User: The target is a DUF5678 domain-containing protein from Cyanophyceae.

Target sequence: MTDSISQEQAQEMLRWLNKNRDTVLDLYKNQYIAYNEKGVIAHGENLQNVLEEANTTNQEFVIYLVPSCRYSIQILPIQV

Starting minibinder: SILEKIKKLLKKKYFFPNAWRVDSKGNRYIEGFLLDKDEKKGYWAGLWIDKNGNITNAVMEDASPSDVKEYEEVFELLQ

Predicted complex (target, then binder):
């Protein structure tokens, strides 16, 4: 669990973000967040600080760089 | 299989990564938005990518119409 995210947990994280996206954008614009299905466990403008704080919780998480406005999104087109 | 369905969708869709995690072995989990511009549909997707670049697993959740509209607008700005 500490090294990987299960399919079940990932599905719950996607649901959480889908449900809470507007709140996250409003509270954390221009910040990194570490989040999982239970919510935001750390946030801040410095990625290293966010990682250090999140790692103290012994929880699995993903990193999301919250955009500056709802129409400003980080995009890397990927052909699979 | 579910994985084959996801690979087919990814071949013809635009994927906008915005969240990530790398495990201690170098495998990646990347979350993002998958836009199907032709169908005007979108999905929140999570992809497991091994160190060789292969997608080995995936999850997908339908995105709201407002999310789709936002990503369609972003896509148009990039053209």
């Amino acid at each position: 669990m500490t090294d990987s995210i299960s399919q079940e947990q990932a599905q719950e994280m996607l649901r959480w973000l889908n449900k809470n996206r507007d709140t996250v954008l409003d509270l954390y614009k221009n910040q990194y967040i570490a989040y999982n299905e239970k919510g935001v466990i750390a946030h801040g403008e410095n990625l290293q600080n966010v990682l250090e704080e999140a790692n103290t919780t012994n929880q699995e998480f993903v990193i999301y760089l919250v955009p500056s406005c709802r129409y400003s999104i980080q995009i890397l087109p990927i052909q699979v | 299989s579910i994985l084959e369905k996801i690979k087919k969708l990814l071949k013809k869709k635009y994927f906008f990564p915005n969240a990530w995690r790398v495990d201690s072995k170098g495998n990646r989990y990347i979350e993002g938005f998958l836009l199907d511009k032709d169908e005007k549909k979108g999905y929140w997707a999570g992809l497991w990518i091994d160190k060789n670049g292969n997608i080995t697993n995936a999850v997908m959740e339908d995105a709201s119409p407002s999310d789709v509209k936002e990503y369609e607008e972003v896509f148009e700005l990039l053209q």

Advisor: The structures and binding effects that follow may be plausible, but all are computed and none is measured.

User: What does F15V+A45V+D62E do to the starting design, our reference? Binder F15 rests on target I78, while A45 and D62 only graze target L14 and N18.

Advisor: Predicted binding is weaker. V15 merely brushes target Q74, V45 adds nothing, and E62 has no lasting partner. Losing the aromatic ring against target I78 may be the main cost.

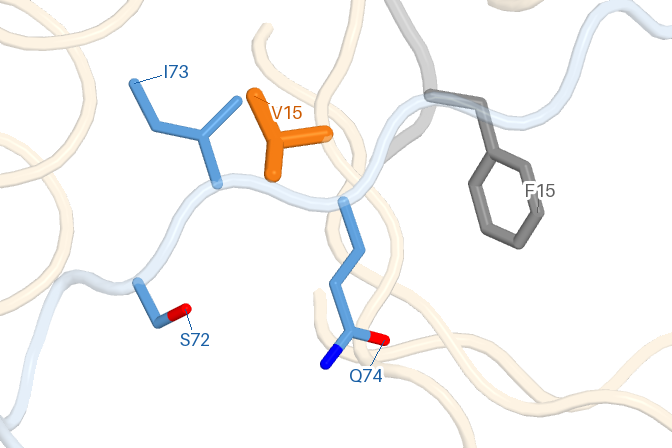
F15V near target S72, I73 and Q74, with the old binder laid onto the new pose, the old side chain gray, the new orange and target residues blue. Throughout, dashed lines are the polar contacts of just the one model drawn; the text counts only contacts that most of the models share.

User: And A19I+M60L? Binder A19 lies against target Y64, and M60's backbone hydrogen-bonds to target Q11.

Advisor: Predicted affinity falls sharply. The complex cannot be placed reliably, so its contacts are unknown. Branched isoleucine may be too large where alanine fitted.

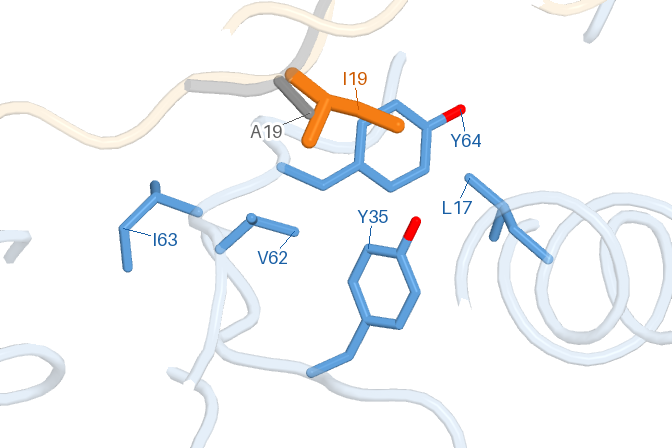
A19I with target Y35, V62 and Y64.

User: How about E31V+E61H? Binder E31 touches target L14 and hydrogen-bonds to target Y35; E61 hydrogen-bonds to target Q11 and forms a salt bridge with target R15.

Advisor: This mutant is predicted to bind worse. V31 hardly reaches target L14, and H61 lies against target L14 and R15. The polar bonds are gone, apparently with too little nonpolar contact in return.

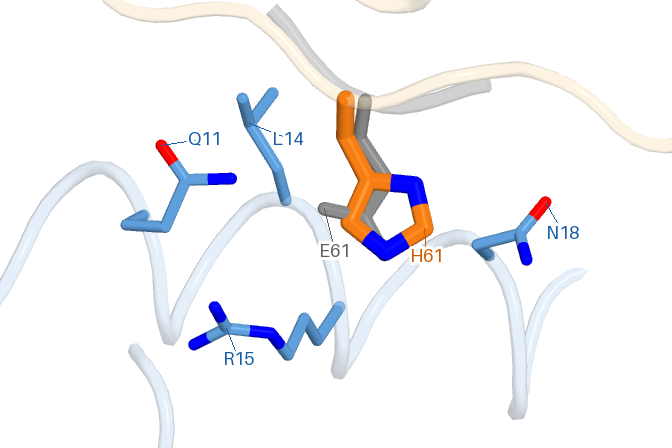
E61H with target Q11, L14 and R15.

User: What about W20F+R21Y+E61F? Binder W20 touches target Y32 and pairs backbones with target I63. Binder R21 contacts target I5, E60 and the F61 backbone, and E61 holds target Q11 and R15.

Advisor: The combination is computed to be highly unfavorable, and no trustworthy arrangement emerges. It removes both salt bridges and shrinks a ring at the paired strands, any of which could matter.

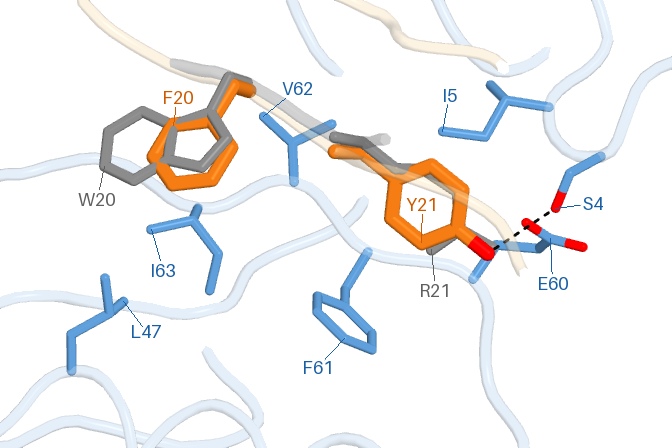
R21Y+W20F with target E60, F61 and I63.

User: Next is N18Q+Y71F. Binder N18 touches target Y64, and binder Y71 touches target I73.

Advisor: Predicted affinity rises, and this becomes the reference. Q18 stays against target Y64, F71 has no persistent contact, and binder Y29 and W48 now meet target I5. Glutamine's extra reach may help, but the contacts offer no clear explanation.

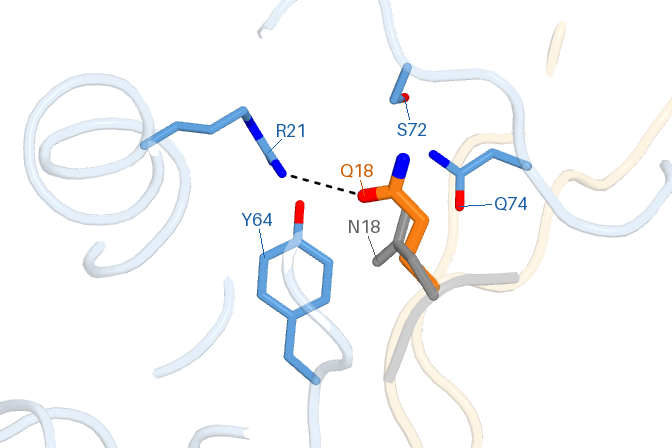
N18Q with target R21 and Y64.

User: What follows from L10I+Q18I+R21F? Binder L10 touches target V80 and Q18 target Y64; binder R21 lies along target F61 and hydrogen-bonds to its backbone.

Advisor: Predicted binding is much weaker. The binder repositions, with F21 against target Y32, I63 and L65, and both isoleucines make only glancing contact. Phenylalanine cannot donate arginine's side-chain hydrogen bond, which may have held the strand in place.

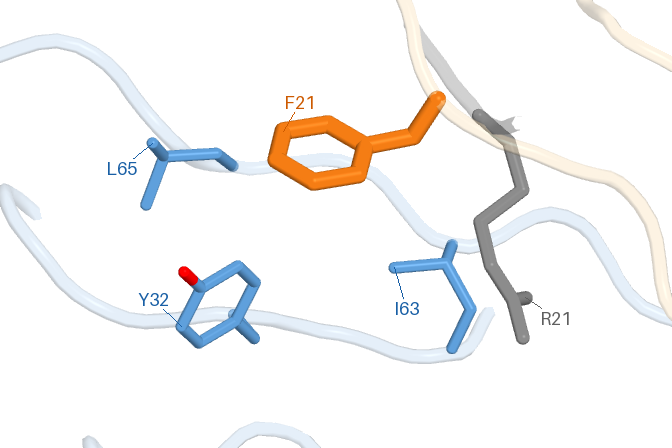
R21F with target Y32, I63 and L65, the old binder laid onto the new pose.

User: And A19S+R28W+E61I? Binder A19 touches target V62 and Y64, R28 has no regular partner, and E61 bonds with target Q11 and R15.

Advisor: These are predicted to strengthen binding, and all three enter the reference. S19 hydrogen-bonds to target Y35, W28 skims target T2, and I61 lies against target R15. Serine plausibly helps by adding a hydroxyl with little bulk. The salt bridge at binder position 61 appears dispensable.

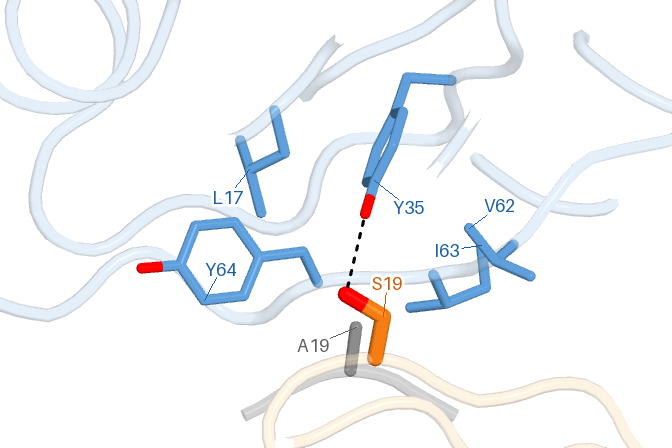
A19S with target Y35, V62 and Y64.

User: How does Q18Y+R21P+V59I fare? Binder Q18 contacts target L17, R21 and Y64. Binder R21 bonds with target N55, E60 and F61, and V59 touches target Q7 and Q11.

Advisor: It is predicted to bind far worse. The binder sits differently, P21 has no stable contact, and S19 loses target Y35. Y18 gives up the hydrogen bond to target R21, though I59 adds target A10 and L14. Proline probably hurts by removing arginine's bonds and distorting the strand.

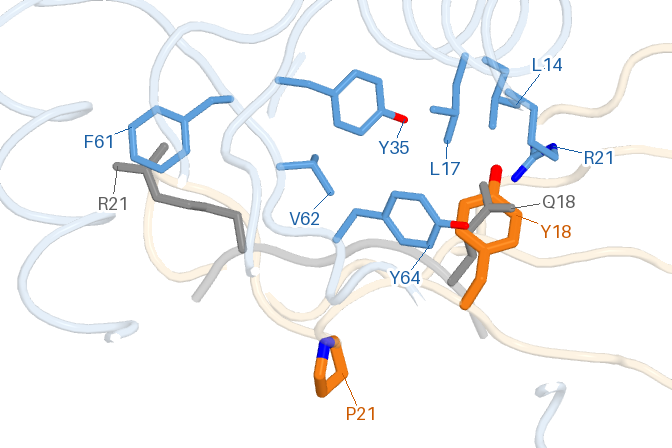
Q18Y+R21P with target R21, F61 and Y64.

User: What of W20Y+W44T? Binder W20 pairs backbones with target I63, while W44 lies over target N18 and R21, hydrogen-bonding to the former.

Advisor: Predicted affinity drops steeply. Y20 keeps the pairing and T44 still bonds to target N18, but T44 does not reach target R21. Since the hydrogen bonds survive, the loss may lie in the broad surface that tryptophan buries.

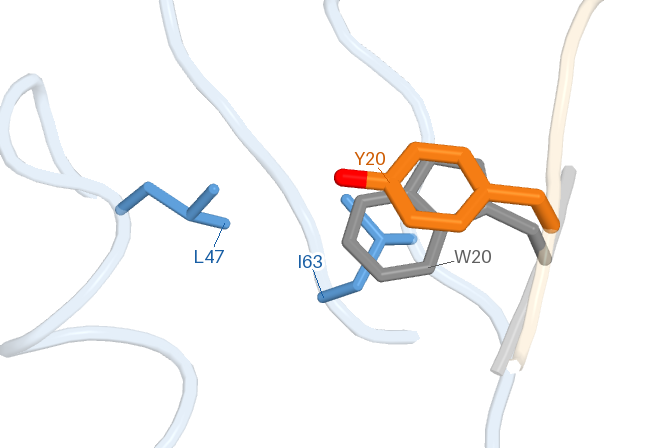
W20Y with target L47 and I63.

User: And A58D+L77M? Binder A58 grazes target Q7, and L77 has no consistent contact.

Advisor: Predicted binding is essentially unchanged, so the reference stays. D58 hydrogen-bonds to target Q7 through its backbone, which needs no particular side chain, and M77 remains unengaged.

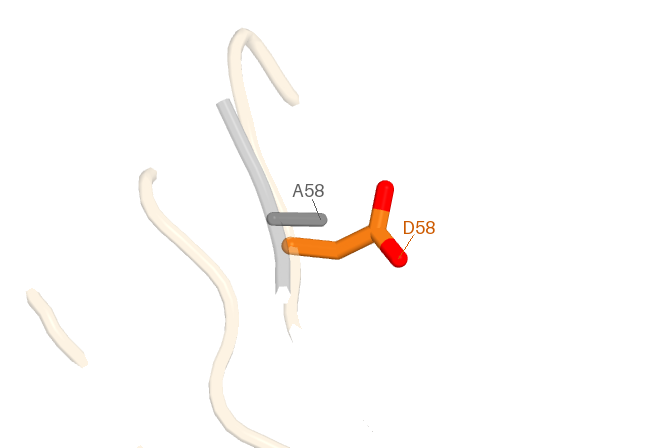
A58D, with no target residue near enough to draw.

User: What happens with S19N+R21H+Y29L? Binder S19 hydrogen-bonds to target Y35, binder R21 bonds with target N55, E60 and F61, and Y29 touches target T2, I5, A10 and V62.

Advisor: They are predicted to weaken binding greatly, leaving no dependable model of the complex. Asparagine may crowd serine's site, histidine lacks arginine's reach, and leucine covers less than tyrosine.

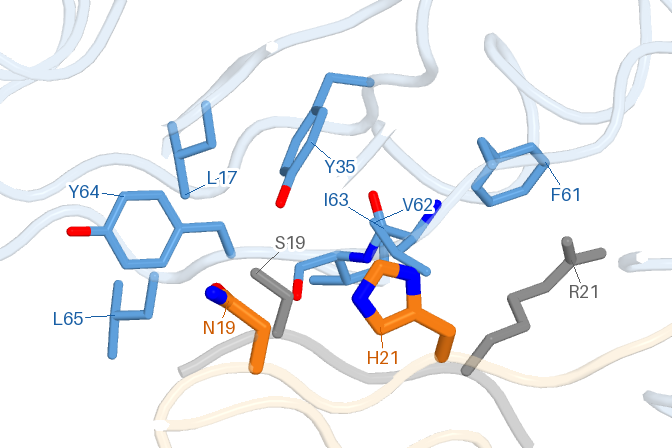
R21H+S19N laid onto the reference pose, with target Y35, F61 and V62.

User: Then Q18R+S19I+V22L? Binder Q18 contacts target L17, R21 and Y64, S19 contacts target Y35 and V62, and V22 brushes target T2.

Advisor: Predicted binding is far weaker, and the binder's placement is uncertain. R18 would put a positive charge near target R21, and isoleucine at binder position 19 again seems too bulky.

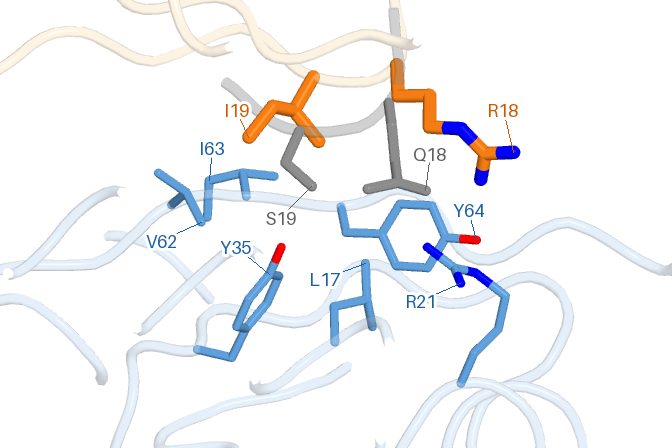
Q18R+S19I laid onto the reference pose, with target R21, Y35 and Y64.

User: How about E31I+D67T+E73K? Binder E31 touches target L14 and hydrogen-bonds to target Y35; D67 and E73 have no regular partners.

Advisor: The set is computed to be favorable and becomes the reference. I31 meets target L14 and V62, K73 lies against target Y71, and T67 grazes target R21. Binder W44 also gains target L14 and L17. Isoleucine may fill a nonpolar patch that the shorter valine hardly reached, while binder S19 still bonds to target Y35, though the three mutations share the credit.

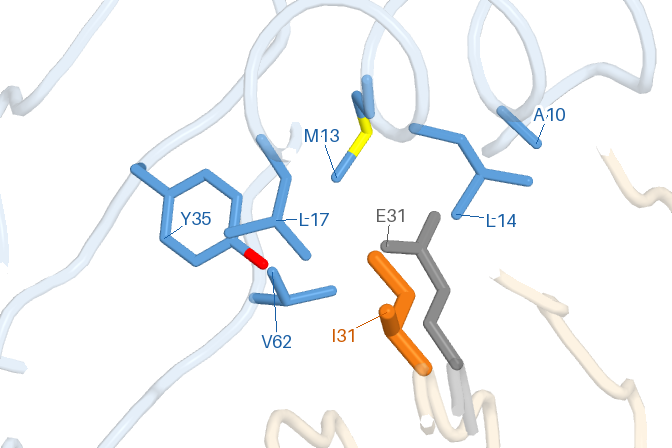
E31I with target L14, Y35 and V62.

User: And V59F+F71S? Binder V59 sits against target Q7, A10 and L14, and F71 now touches target R21.

Advisor: Predicted affinity falls a long way. F59 adds target Q11, but the binder moves and I31 loses target V62. S71 only skims target I73. The larger residue may push against the target helix, while serine gives up an aromatic surface.

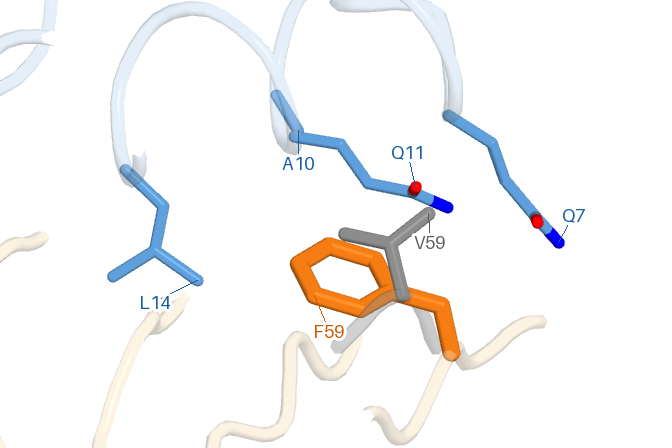
V59F with target Q7, A10, Q11 and L14.

User: What about D62Q+K73M? Binder D62 grazes target N18, and K73 rests on target Y71.

Advisor: Predicted affinity holds about level, and the reference is kept. Both new residues make the same contacts as the old. Methionine resembles lysine's hydrocarbon stem, so that stem probably matters more than the charge.

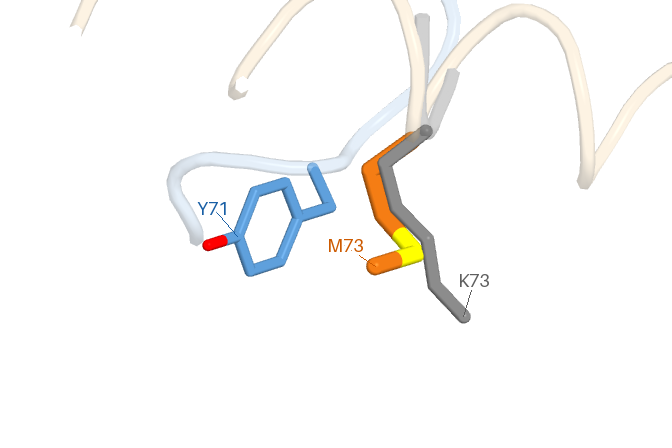
K73M with target Y71.

User: What does K11Y+F15A+E70I do? Binder K11 brushes target V80, and F15 pairs backbones with target I78. E70 touches target Y71 and forms salt bridges with target R21 and R70.

Advisor: This mutant is predicted to bind much worse. Y11 gains target V80 as binder L10 loses it, A15 no longer pairs with target I78, and I70 keeps only target Y71. The lost salt bridges and the looser hold on the target's tail are both likely costs.

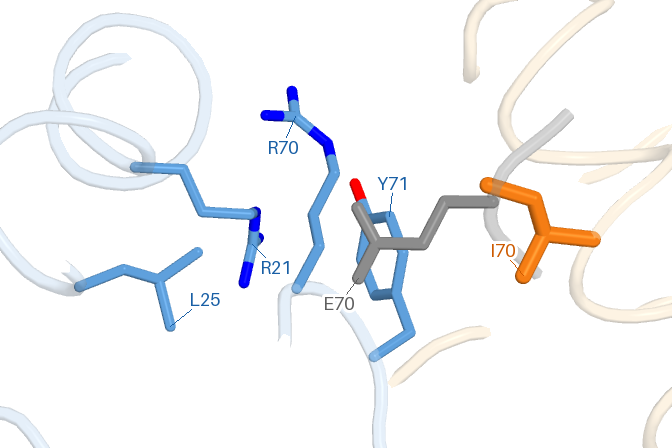
E70I with target R21, R70 and Y71.

User: And D23R+W44T+D62H? Binder D23 touches target M1 and T2, W44 spans target L14, L17, N18 and R21, and D62 grazes target N18.

Advisor: These are computed to be strongly unfavorable, with no credible placement of the binder. W44T is the natural suspect, since threonine cannot cover that stretch of helix, but it never appears alone.

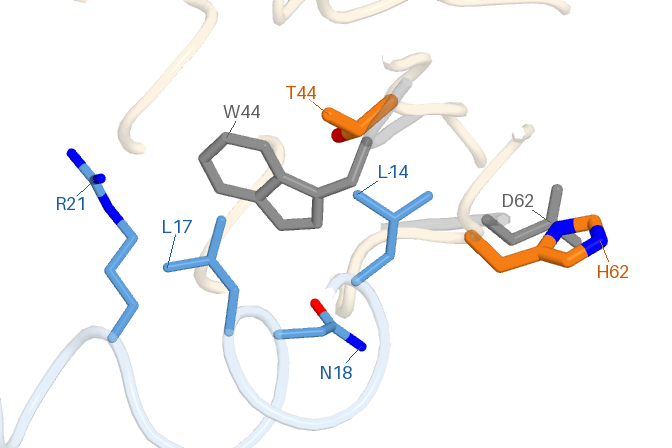
W44T+D62H laid onto the reference pose, with target L14, L17, N18 and R21.

User: How does Q18D+L77V fare? Binder Q18 hydrogen-bonds to target R21 and Y64, and L77 lightly touches target Y71 and I73.

Advisor: Predicted binding is much weaker. D18 forms a salt bridge with target R21 but loses the hydrogen bond to target Y64, and V77 has no lasting contact. Binder W44 also loses target L14 and L17. The new charge pair may not repay the cost of partly burying a short acidic side chain.

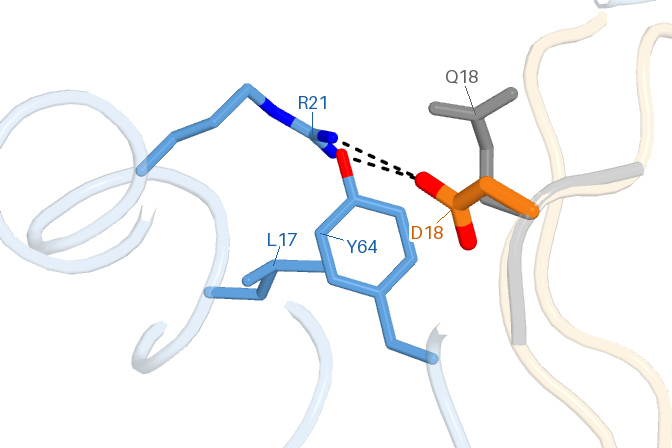
Q18D with target L17, R21 and Y64.

User: Which design is best overall?

Advisor: The reference carrying N18Q+A19S+R28W+E31I+E61I+D67T+Y71F+E73K. It is predicted to bind far better than the start, and its interface is modelled with confidence.

Final sequence: SILEKIKKLLKKKYFFPQSWRVDSKGNWYIIGFLLDKDEKKGYWAGLWIDKNGNITNAVMIDASPSTVKEFEKVFELLQ

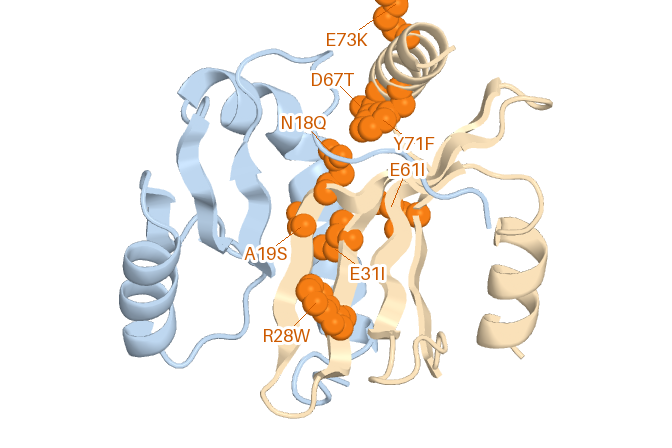
The whole final complex, with the target pale blue, the binder pale orange and the side chains that differ from the start as orange spheres.

User: What does this target want from a binder?

Advisor: The predictions favor a binder strand that pairs with target I63 through W20 and with target I78 through F15, with those aromatic residues kept. Along it they favor a long, neutral, polar Q18 for target R21 and Y64, a small S19 for target Y35, and binder R21 for the backbone of target F61.

Against the target helix from Q7 to R21, they favor the broad rings of binder Y29, W44 and W48, nonpolar I31 and I61, and a compact V59. Acidic binder E70 suits target R21 and R70. Binder positions 58, 62 and 73 look more tolerant.

They disfavor replacing binder R21, enlarging positions 19 or 59, putting a charge at 18, or shrinking F15 or W44. Because mutations came in groups, each preference is an inference, best supported where it recurs, as at binder positions 19, 21 and 44.